Side-chain changes in a minibinder against a bacterial Bro-N domain-containing protein

The starting design is an 86-residue helical minibinder that meets its target, a bacterial Bro-N domain-containing protein, mainly through its first helix.

Target sequence: MNEIEIYKSPDNKIELQVNLENETVWLSQKQMAELFDKDSNTIGLHLKNIYSEQELIEKSTTEFFSVVQTEGKRKVTRNIKYFNLDAIISVGYRVNSKRGTQFRQWATQRLKDYPANFKTAA

Starting binder sequence: SLFMRLYRRLSTYKTLVFVQYLEMKENKNYSEEKVKKAEEKYEEIKKLFEEIEKIEKKDNKENIEKAKEYTEKASILFNEVEEIAQ

Predicted structure:
Amino acid sequence: MNEIEIYKSPDNKIELQVNLENETVWLSQKQMAELFDKDSNTIGLHLKNIYSEQELIEKSTTEFFSVVQTEGKRKVTRNIKYFNLDAIISVGYRVNSKRGTQFRQWATQRLKDYPANFKTAA
Amino acid sequence: SLFMRLYRRLSTYKTLVFVQYLEMKENKNYSEEKVKKAEEKYEEIKKLFEEIEKIEKKDNKENIEKAKEYTEKASILFNEVEEIAQ
């Protein structure tokens, strides 16, 4: 059931591998920086403010996923923090409403099209 | 775990209601009355999510029955927002 989908922005400038695990979408901080065309430190500051202002609860909007990365000639598995759709929407609203709107429209259509998620409670 | 599936389903309904509300708020073709109704539905589903967060995340009959109730109410709220948006 875990699935990776490719997001391509309408202007074709952004391509992201999006994790669709646990009935939502997940991006890392680095991926949000790419999506919103912002420095990763800027994304980090907004995330910090979002949680310190209690707009969202960090525990309910983050997960760690194992990611295989290549370092030279070797592959290394790292545990990377990812942020769910709620966090992504909040960051987008703060830094780049156009890119945020485009991404959430894509994401919600994918969540609505996933039959097990929304047509029946059972 | 069945409880966790119901919990995640409710969380997703909350997000979808929020997104629908934002799309209506950003679209000039929706009346202020419709946008306010969508906002009210979002506030209701947020309260349901707050309630399920209070429940211990274990598969027992009591917790599963509460999670089913809350998730069913969330499904209804989502359908209502979709109807408002039509």
């Amino acid at each position: 059931m875990n699935e990776i989908e490719i997001y391509k922005s309408p202007d074709n400038k952004i391509e992201l591998q999006v994790n669709l695990e646990n009935e939502t979408v997940w991006l890392s901080q680095k991926q949000m920086a790419e999506l919103f065309d912002k420095d990763s430190n800027t994304i980090g500051l907004h995330l910090k403010n979002i949680y310190s202002e209690q707009e969202l609860i960090e525990k309910s909007t983050t997960e760690f996923f194992s990611v295989v990365q290549t370092e030279g000639k070797r592959k290394v598995t790292r545990n990377i923090k990812y942020f769910n759709l709620d966090a992504i929407i909040s960051v987008g609203y703060r830094v780049n409403s156009k890119r945020g709107t485009q991404f959430r429209q894509w994401a919600t259509q994918r969540l609505k099209d996933y039959p097990a998620n929304f047509k029946t409670a059972a | 775990s069945l409880f966790m599936r119901l919990y995640r389903r409710l969380s997703t309904y909350k997000t979808l209601v929020f997104v629908q509300y934002l799309e209506m708020k950003e679209n000039k073709n929706y009346s202020e009355e419709k946008v306010k109704k969508a906002e009210e539905k979002y506030e209701e589903i947020k309260k349901l999510f707050e309630e399920i967060e209070k429940i211990e995340k274990k598969d027992n009959k009591e917790n599963i029955e509460k999670a089913k109730e809350y998730t069913e109410k969330a499904s209804i709220l989502f359908n209502e927002v979709e109807e408002i948006a039509q």

All structures and effects on binding described here are predicted by computation, not measured.

At one end of the interface, binder Arg8, Arg9 and Thr12 meet the target loop bearing Asn22 and Glu23. Farther along, binder Lys14 and Thr15 engage target Asp86, while binder Leu16, Phe18, Val19, Leu22 and Glu26 lie against target helices. From the binder's third helix, Phe78 and Glu82 reach target Lys112. Each candidate is made from, and compared with, the best design so far.

1. The first candidate changes binder Leu16 to Asp and Leu22 to Asp. Leu16 rests against target Thr108, Lys112 and Phe118, and Leu22 against target Arg104. With these changes, the binder is predicted to bind much less strongly, and no reliable pose emerges. Burying charges in place of leucines is probably costly, though the two effects cannot be separated.

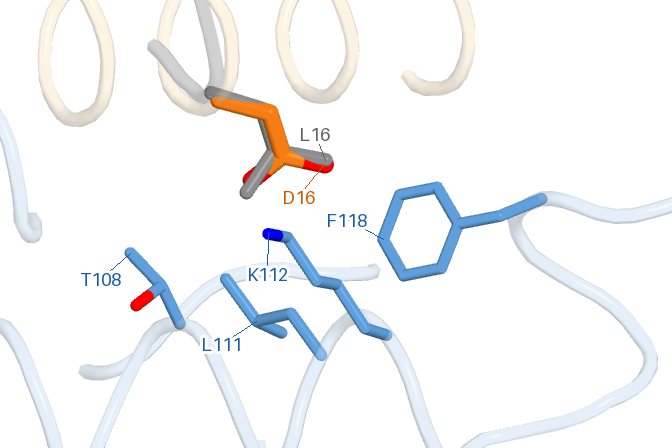
Binder Leu16 to Asp, overlaid on the earlier pose near target Thr108, Lys112 and Phe118, with the old side chain gray, the new one orange and target residues blue. The close-ups each come from a single predicted structure, whose polar contacts are dashed; the text goes by what most predictions agree on, which may be fewer bonds.

2. Binder Leu22, which lies against target Arg104, is changed to Asn. According to the prediction, this makes the binder worse at holding the target. Its placement becomes uncertain, perhaps because this particular arrangement draws support from the leucine's contact.

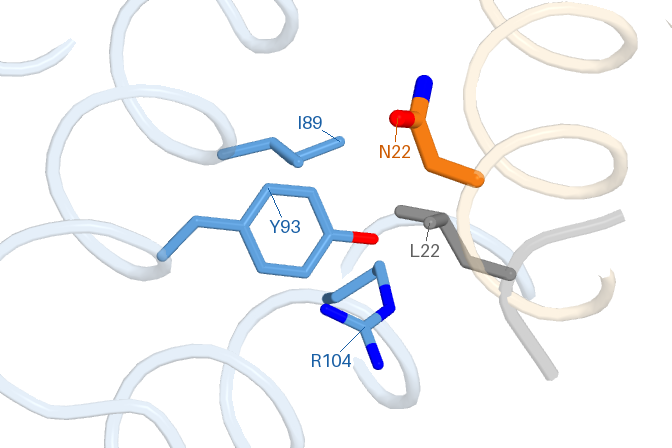
Binder Leu22 to Asn, with target Ile89, Tyr93 and Arg104.

3. Binder Arg8, which touches and hydrogen-bonds to target Asn22, becomes Tyr. The calculations indicate that this disfavors complex formation. Losing the hydrogen bond may matter, but there is no dependable pose in which to check.

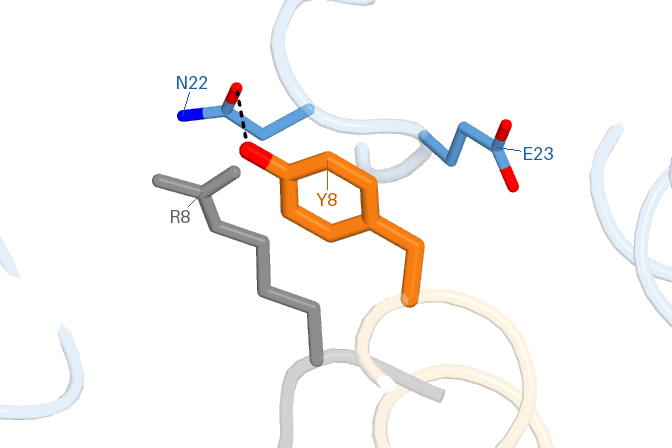
Binder Arg8 to Tyr, with target Asn22 and Glu23.

4. This candidate combines binder Tyr7 to Phe with Arg8 to Tyr. Tyr7 only grazes target Ser60, and Arg8 bonds to target Asn22. Edited this way, the binder is expected to bind more strongly, and both changes are carried forward. Phe7 settles against Ser60, while Tyr8 contacts target Asn22, Trp26 and Glu63, hydrogen-bonding to the last. Binder Glu53 gains a hydrogen bond to Ser60, although binder Glu26 loses its salt bridge to target Arg104. Since Tyr8 alone fared worse, removing the neighboring hydroxyl may let both rings seat well. Phe7 is not tested alone.

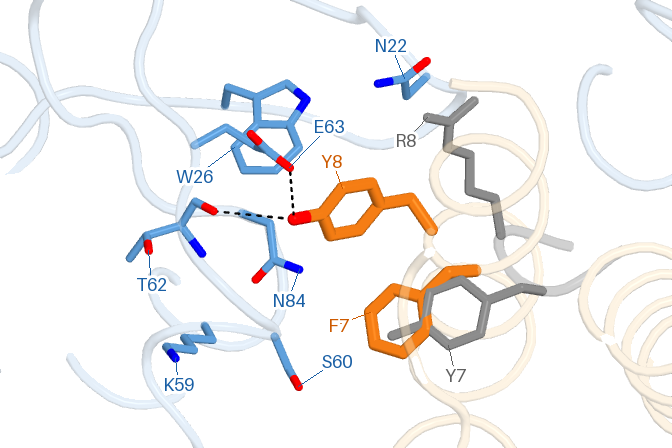
Binder Tyr7 to Phe and Arg8 to Tyr, with target Asn22, Trp26, Ser60 and Glu63.

5. Binder Arg9 to Tyr is paired with Phe49 to Arg. Arg9 forms a salt bridge with target Glu23 and touches target Phe118, while Phe49, in the second helix, brushes target Ser60. The prediction makes this binder far worse at holding the target, with no trustworthy pose. Either change, or both, could be responsible.

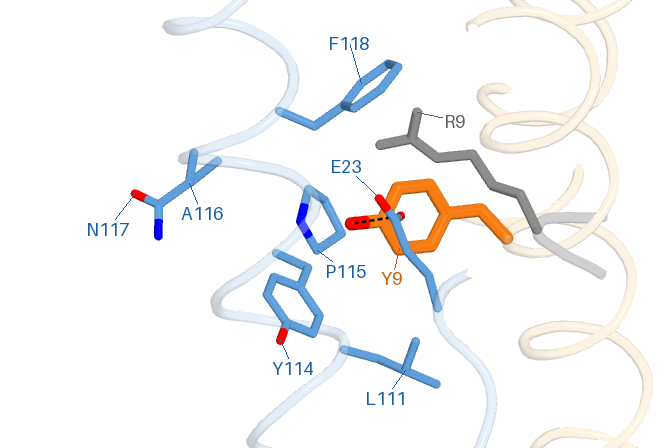
Binder Arg9 to Tyr, with target Glu23, Tyr114 and Phe118.

6. Binder Phe7, against target Ser60, becomes Met, and binder Val19, against target Arg104, becomes Lys. The calculations indicate that the pair strongly disfavors the complex, and the pose is unresolved. A lysine beside Arg104 could be repelled, and methionine lacks the ring's flat surface, but neither effect is isolated.

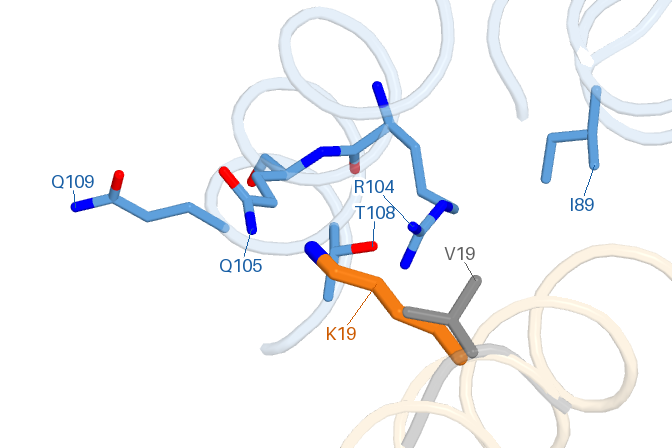
Binder Val19 to Lys, overlaid on the earlier pose near target Arg104 and Thr108.

7. Binder Arg9, the partner of target Glu23 and Phe118, is changed to Phe. The resulting binder is predicted to bind about as strongly, so Arg9 stays. The pose shifts, and Phe9 lies against target Glu23, Leu111 and Tyr114. Binder Ser1, Met4 and Arg5 pick up target Asn22, while binder Phe7 leaves target Ser60 and binder Tyr8 leaves target Glu63. Gains seem to offset losses, which suggests that this salt bridge is replaceable.

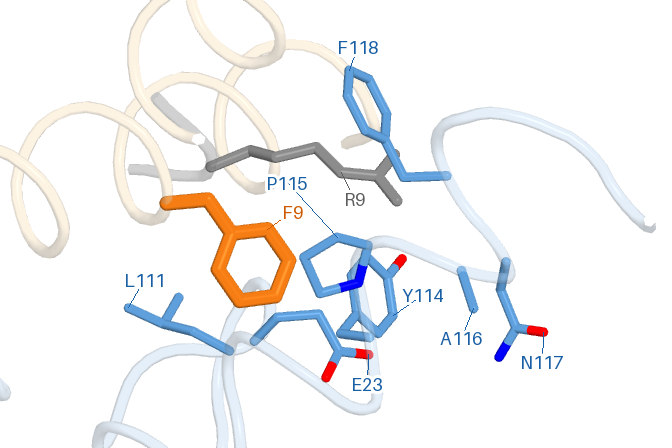
Binder Arg9 to Phe, with target Glu23, Leu111 and Tyr114.

8. Binder Glu53, which hydrogen-bonds to target Ser60 from the second helix, is shortened to Asp. According to the prediction, the binder becomes much worse at holding the target and has no well-defined placement. The charge is unchanged, so the likely problem is reach, although aspartate also suits helices less well.

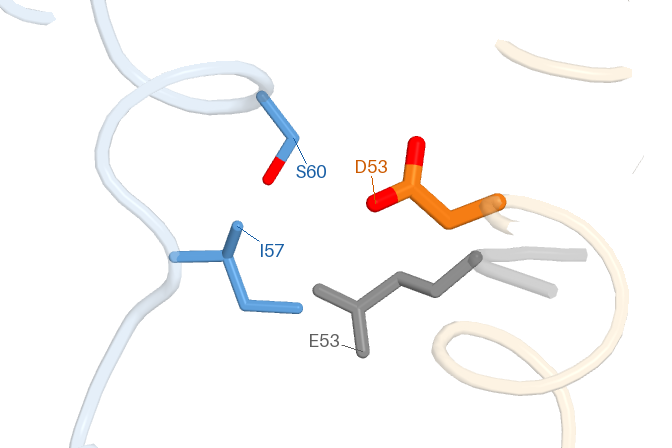
Binder Glu53 to Asp, with target Ile57 and Ser60.

9. The changes here are binder Tyr8 to Lys and Lys57 to Arg. Tyr8 contacts target Asn22, Trp26 and Glu63, while Lys57, in a loop, skims target Ser60. Together they are calculated to disfavor complex formation greatly, leaving the pose uncertain. Loss of the ring is a plausible cause, but Arg57 may contribute.

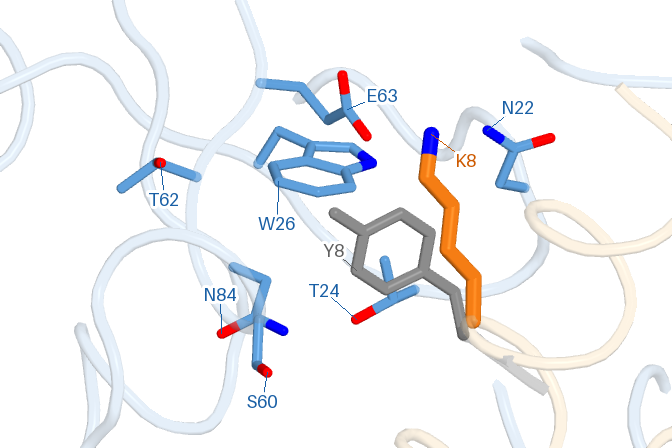
Binder Tyr8 to Lys, overlaid on the earlier pose near target Asn22, Trp26 and Glu63.

10. Binder Lys57, with its light touch on target Ser60, is trimmed to Ala. With this change, the binder is expected to bind less strongly. Ala57 makes no lasting contact with the target. So faint an original contact hardly explains the decline, though the lysine's charge might help near this acidic region of the target.

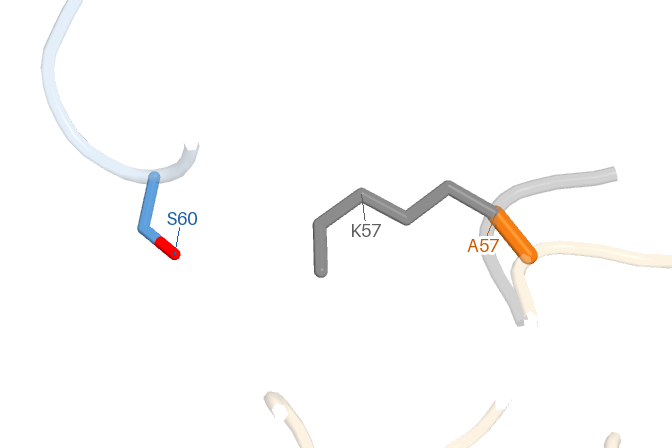
Binder Lys57 to Ala, with target Ser60.

11. Binder Met4, in marginal contact with target Glu63, becomes Asp. The prediction has this binder far worse at holding the target, with no credible pose. Placing one carboxylate near another probably introduces repulsion, which can matter even at the edge of an interface.

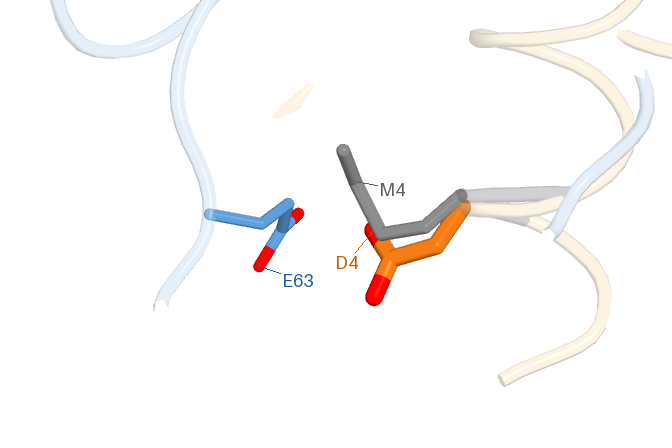
Binder Met4 to Asp, overlaid on the earlier pose near target Glu63.

12. Binder Tyr8, which spans target Asn22, Trp26 and Glu63, is changed to Val. The calculations indicate that this strongly disfavors the complex, and no arrangement is dependable. Valine is probably too short to cover the same surface, and it cannot supply the hydrogen bond to Glu63.

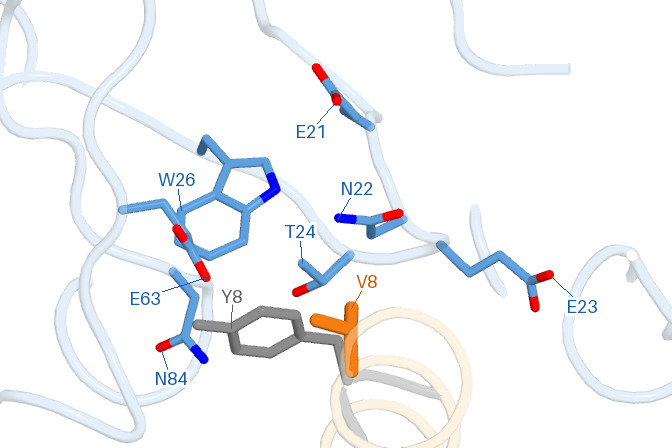
Binder Tyr8 to Val, overlaid on the earlier pose near target Asn22, Trp26 and Glu63.

13. Binder Lys14, salt-bridged to target Asp86, becomes Arg. The binder is then predicted to bind much less strongly, without a settled pose. Charge cannot explain this, since both residues are positive. The broader guanidinium group may simply fit poorly.

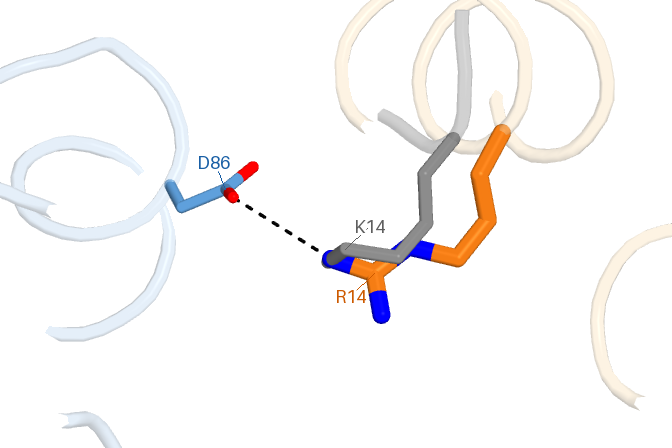
Binder Lys14 to Arg, with target Asp86.

14. Binder Thr15, which touches target Leu85 and hydrogen-bonds to target Asp86, is changed to Arg. According to the prediction, this makes the binder far worse at holding the target, and its position is unclear. Although arginine could in principle pair with Asp86, this site appears to suit a compact side chain with a hydroxyl.

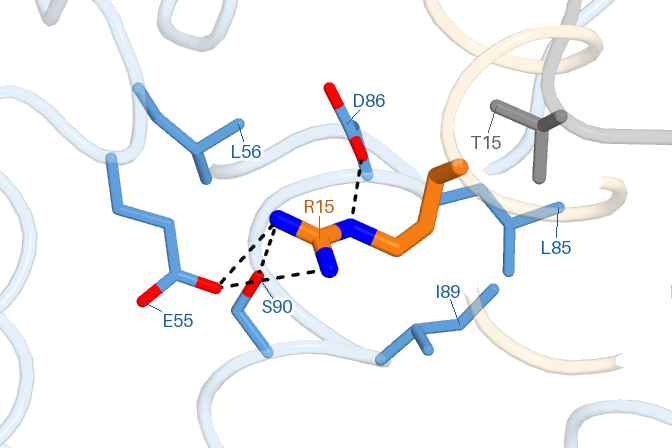
Binder Thr15 to Arg, with target Leu85, Asp86 and Ile89.

15. Binder Tyr8 to Arg is combined with Thr15 to Ile. The old residues hydrogen-bond to target Glu63 and Asp86, respectively, and touch target Trp26 and Leu85. The pair is calculated to disfavor complex formation heavily, and no reliable pose results. One change removes a ring and the other a hydroxyl, so either could account for the drop.

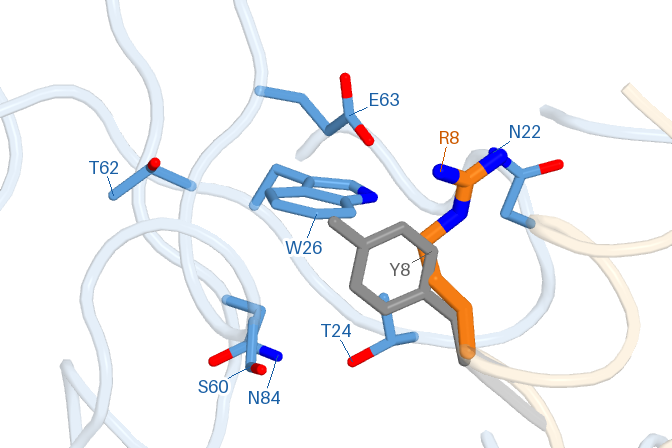
Binder Tyr8 to Arg, overlaid on the earlier pose near target Asn22, Trp26 and Glu63.

16. Binder Phe18, which now only brushes target Tyr93, becomes Arg. With this change, the binder is predicted to bind much more strongly, and Arg18 is carried forward. It lies against target Glu55 and forms a salt bridge with it. The pose shifts: binder Ser1 and Arg5 reach target Asn22, binder Tyr8 leaves target Glu63, and binder Arg9 trades its bridge with target Glu23 for a hydrogen bond to the backbone of target Leu111. The likely benefit is that an underused ring gives way to a long, positive side chain within reach of an acid.

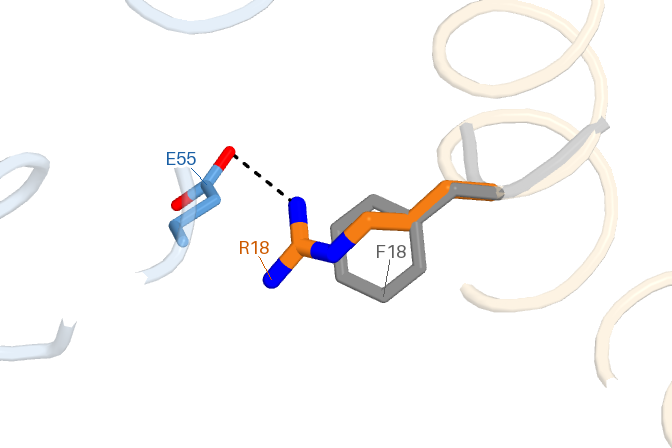
Binder Phe18 to Arg, with target Glu55 and the old binder overlaid on the new pose.

17. Binder Leu22, now resting against target Tyr93, is changed to Asn. According to the prediction, this makes the binder better at holding the target, and the change is kept. Asn22 still touches Tyr93, but the pose moves again. Binder Tyr8 regains target Glu63, binder Arg9 returns from target Leu111 to Glu23, and binder Ser1 loses its hydrogen bond. The same change was unfavorable in candidate 2, when the leucine faced target Arg104, so its value apparently depends on how the helix already sits.

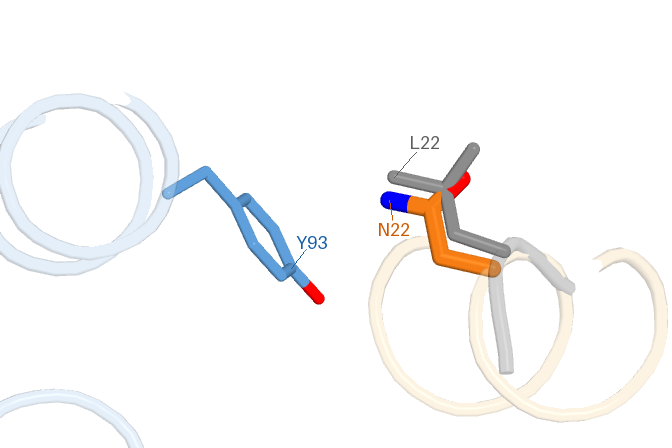
Binder Leu22 to Asn, with target Tyr93 and the old binder overlaid on the new pose.

18. Binder Arg18 becomes Lys. The arginine now forms salt bridges with target Glu55 and Asp86, hydrogen-bonds to Ser90 and the Asp86 backbone, and lies against Ile89. The calculations indicate that the change strongly disfavors the complex. Lys18 retains only the bridge to Asp86, and binder Arg5 loses target Asn22. A single amino group probably cannot serve all the partners that a guanidinium group reaches.

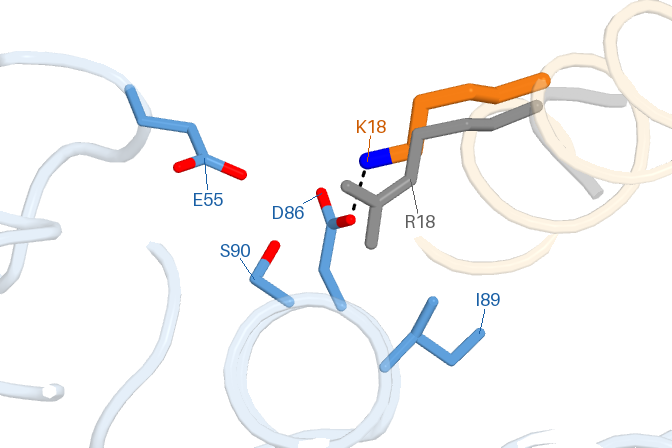
Binder Arg18 to Lys, with target Glu55, Asp86, Ile89 and Ser90.

19. Binder Tyr13 to Thr accompanies Thr15 to Arg. Tyr13 has no persistent target contact, whereas Thr15 nestles among target Leu85, Asp86 and Ile89 and hydrogen-bonds to Asp86. This binder is expected to bind far less strongly, and its pose is undetermined. Crowding by Arg15 would agree with candidate 14, though Thr13 may also play a part.

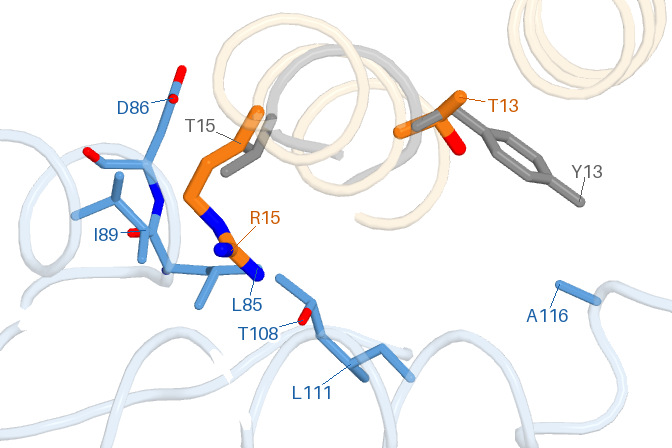
Binder Tyr13 to Thr and Thr15 to Arg, overlaid on the earlier pose near target Leu85, Asp86 and Ile89.

The best design overall is candidate 17, which carries Tyr7 to Phe, Arg8 to Tyr, Phe18 to Arg and Leu22 to Asn. It is predicted to bind far more strongly than the starting design, through a confidently modelled interface.

Final binder sequence: SLFMRLFYRLSTYKTLVRVQYNEMKENKNYSEEKVKKAEEKYEEIKKLFEEIEKIEKKDNKENIEKAKEYTEKASILFNEVEEIAQ

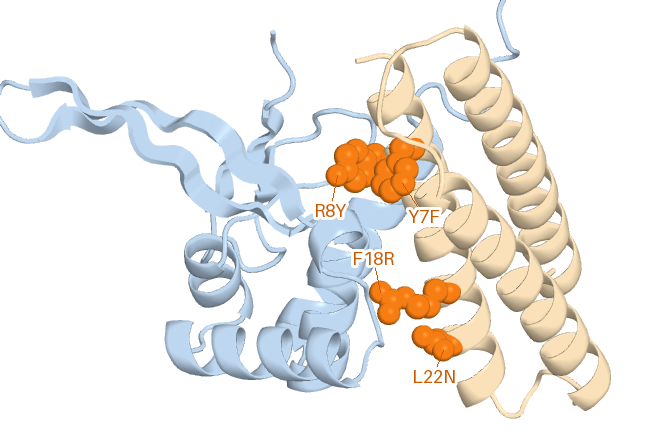
The whole final complex, with the target pale blue, the binder pale orange and side chains that differ from the start as orange spheres.

The predictions favor a binder that meets the acidic patch at target Glu55 and Asp86 with specific side chains: arginine at binder position 18, lysine at 14 and a compact, hydrogen-bonding threonine at 15. Around target Trp26, Ser60 and Glu63, they favor Phe7 and Tyr8 together, supported by the full-length Glu53 and Lys57. Binder Leu16 and Val19 provide nonpolar contact with target Thr108, although neither is changed alone. Position 9 accepts arginine or phenylalanine, and asparagine is preferred to leucine at 22 once the helix presents it to target Tyr93.

The predictions argue against an acid near target Glu63, a short side chain at binder position 8, a bulky one at 15 and, less certainly, charges at 16 or 19. They also warn against assuming that equal charge means equal fit, since Lys14 to Arg, Arg18 to Lys and Glu53 to Asp each sharply weaken predicted binding.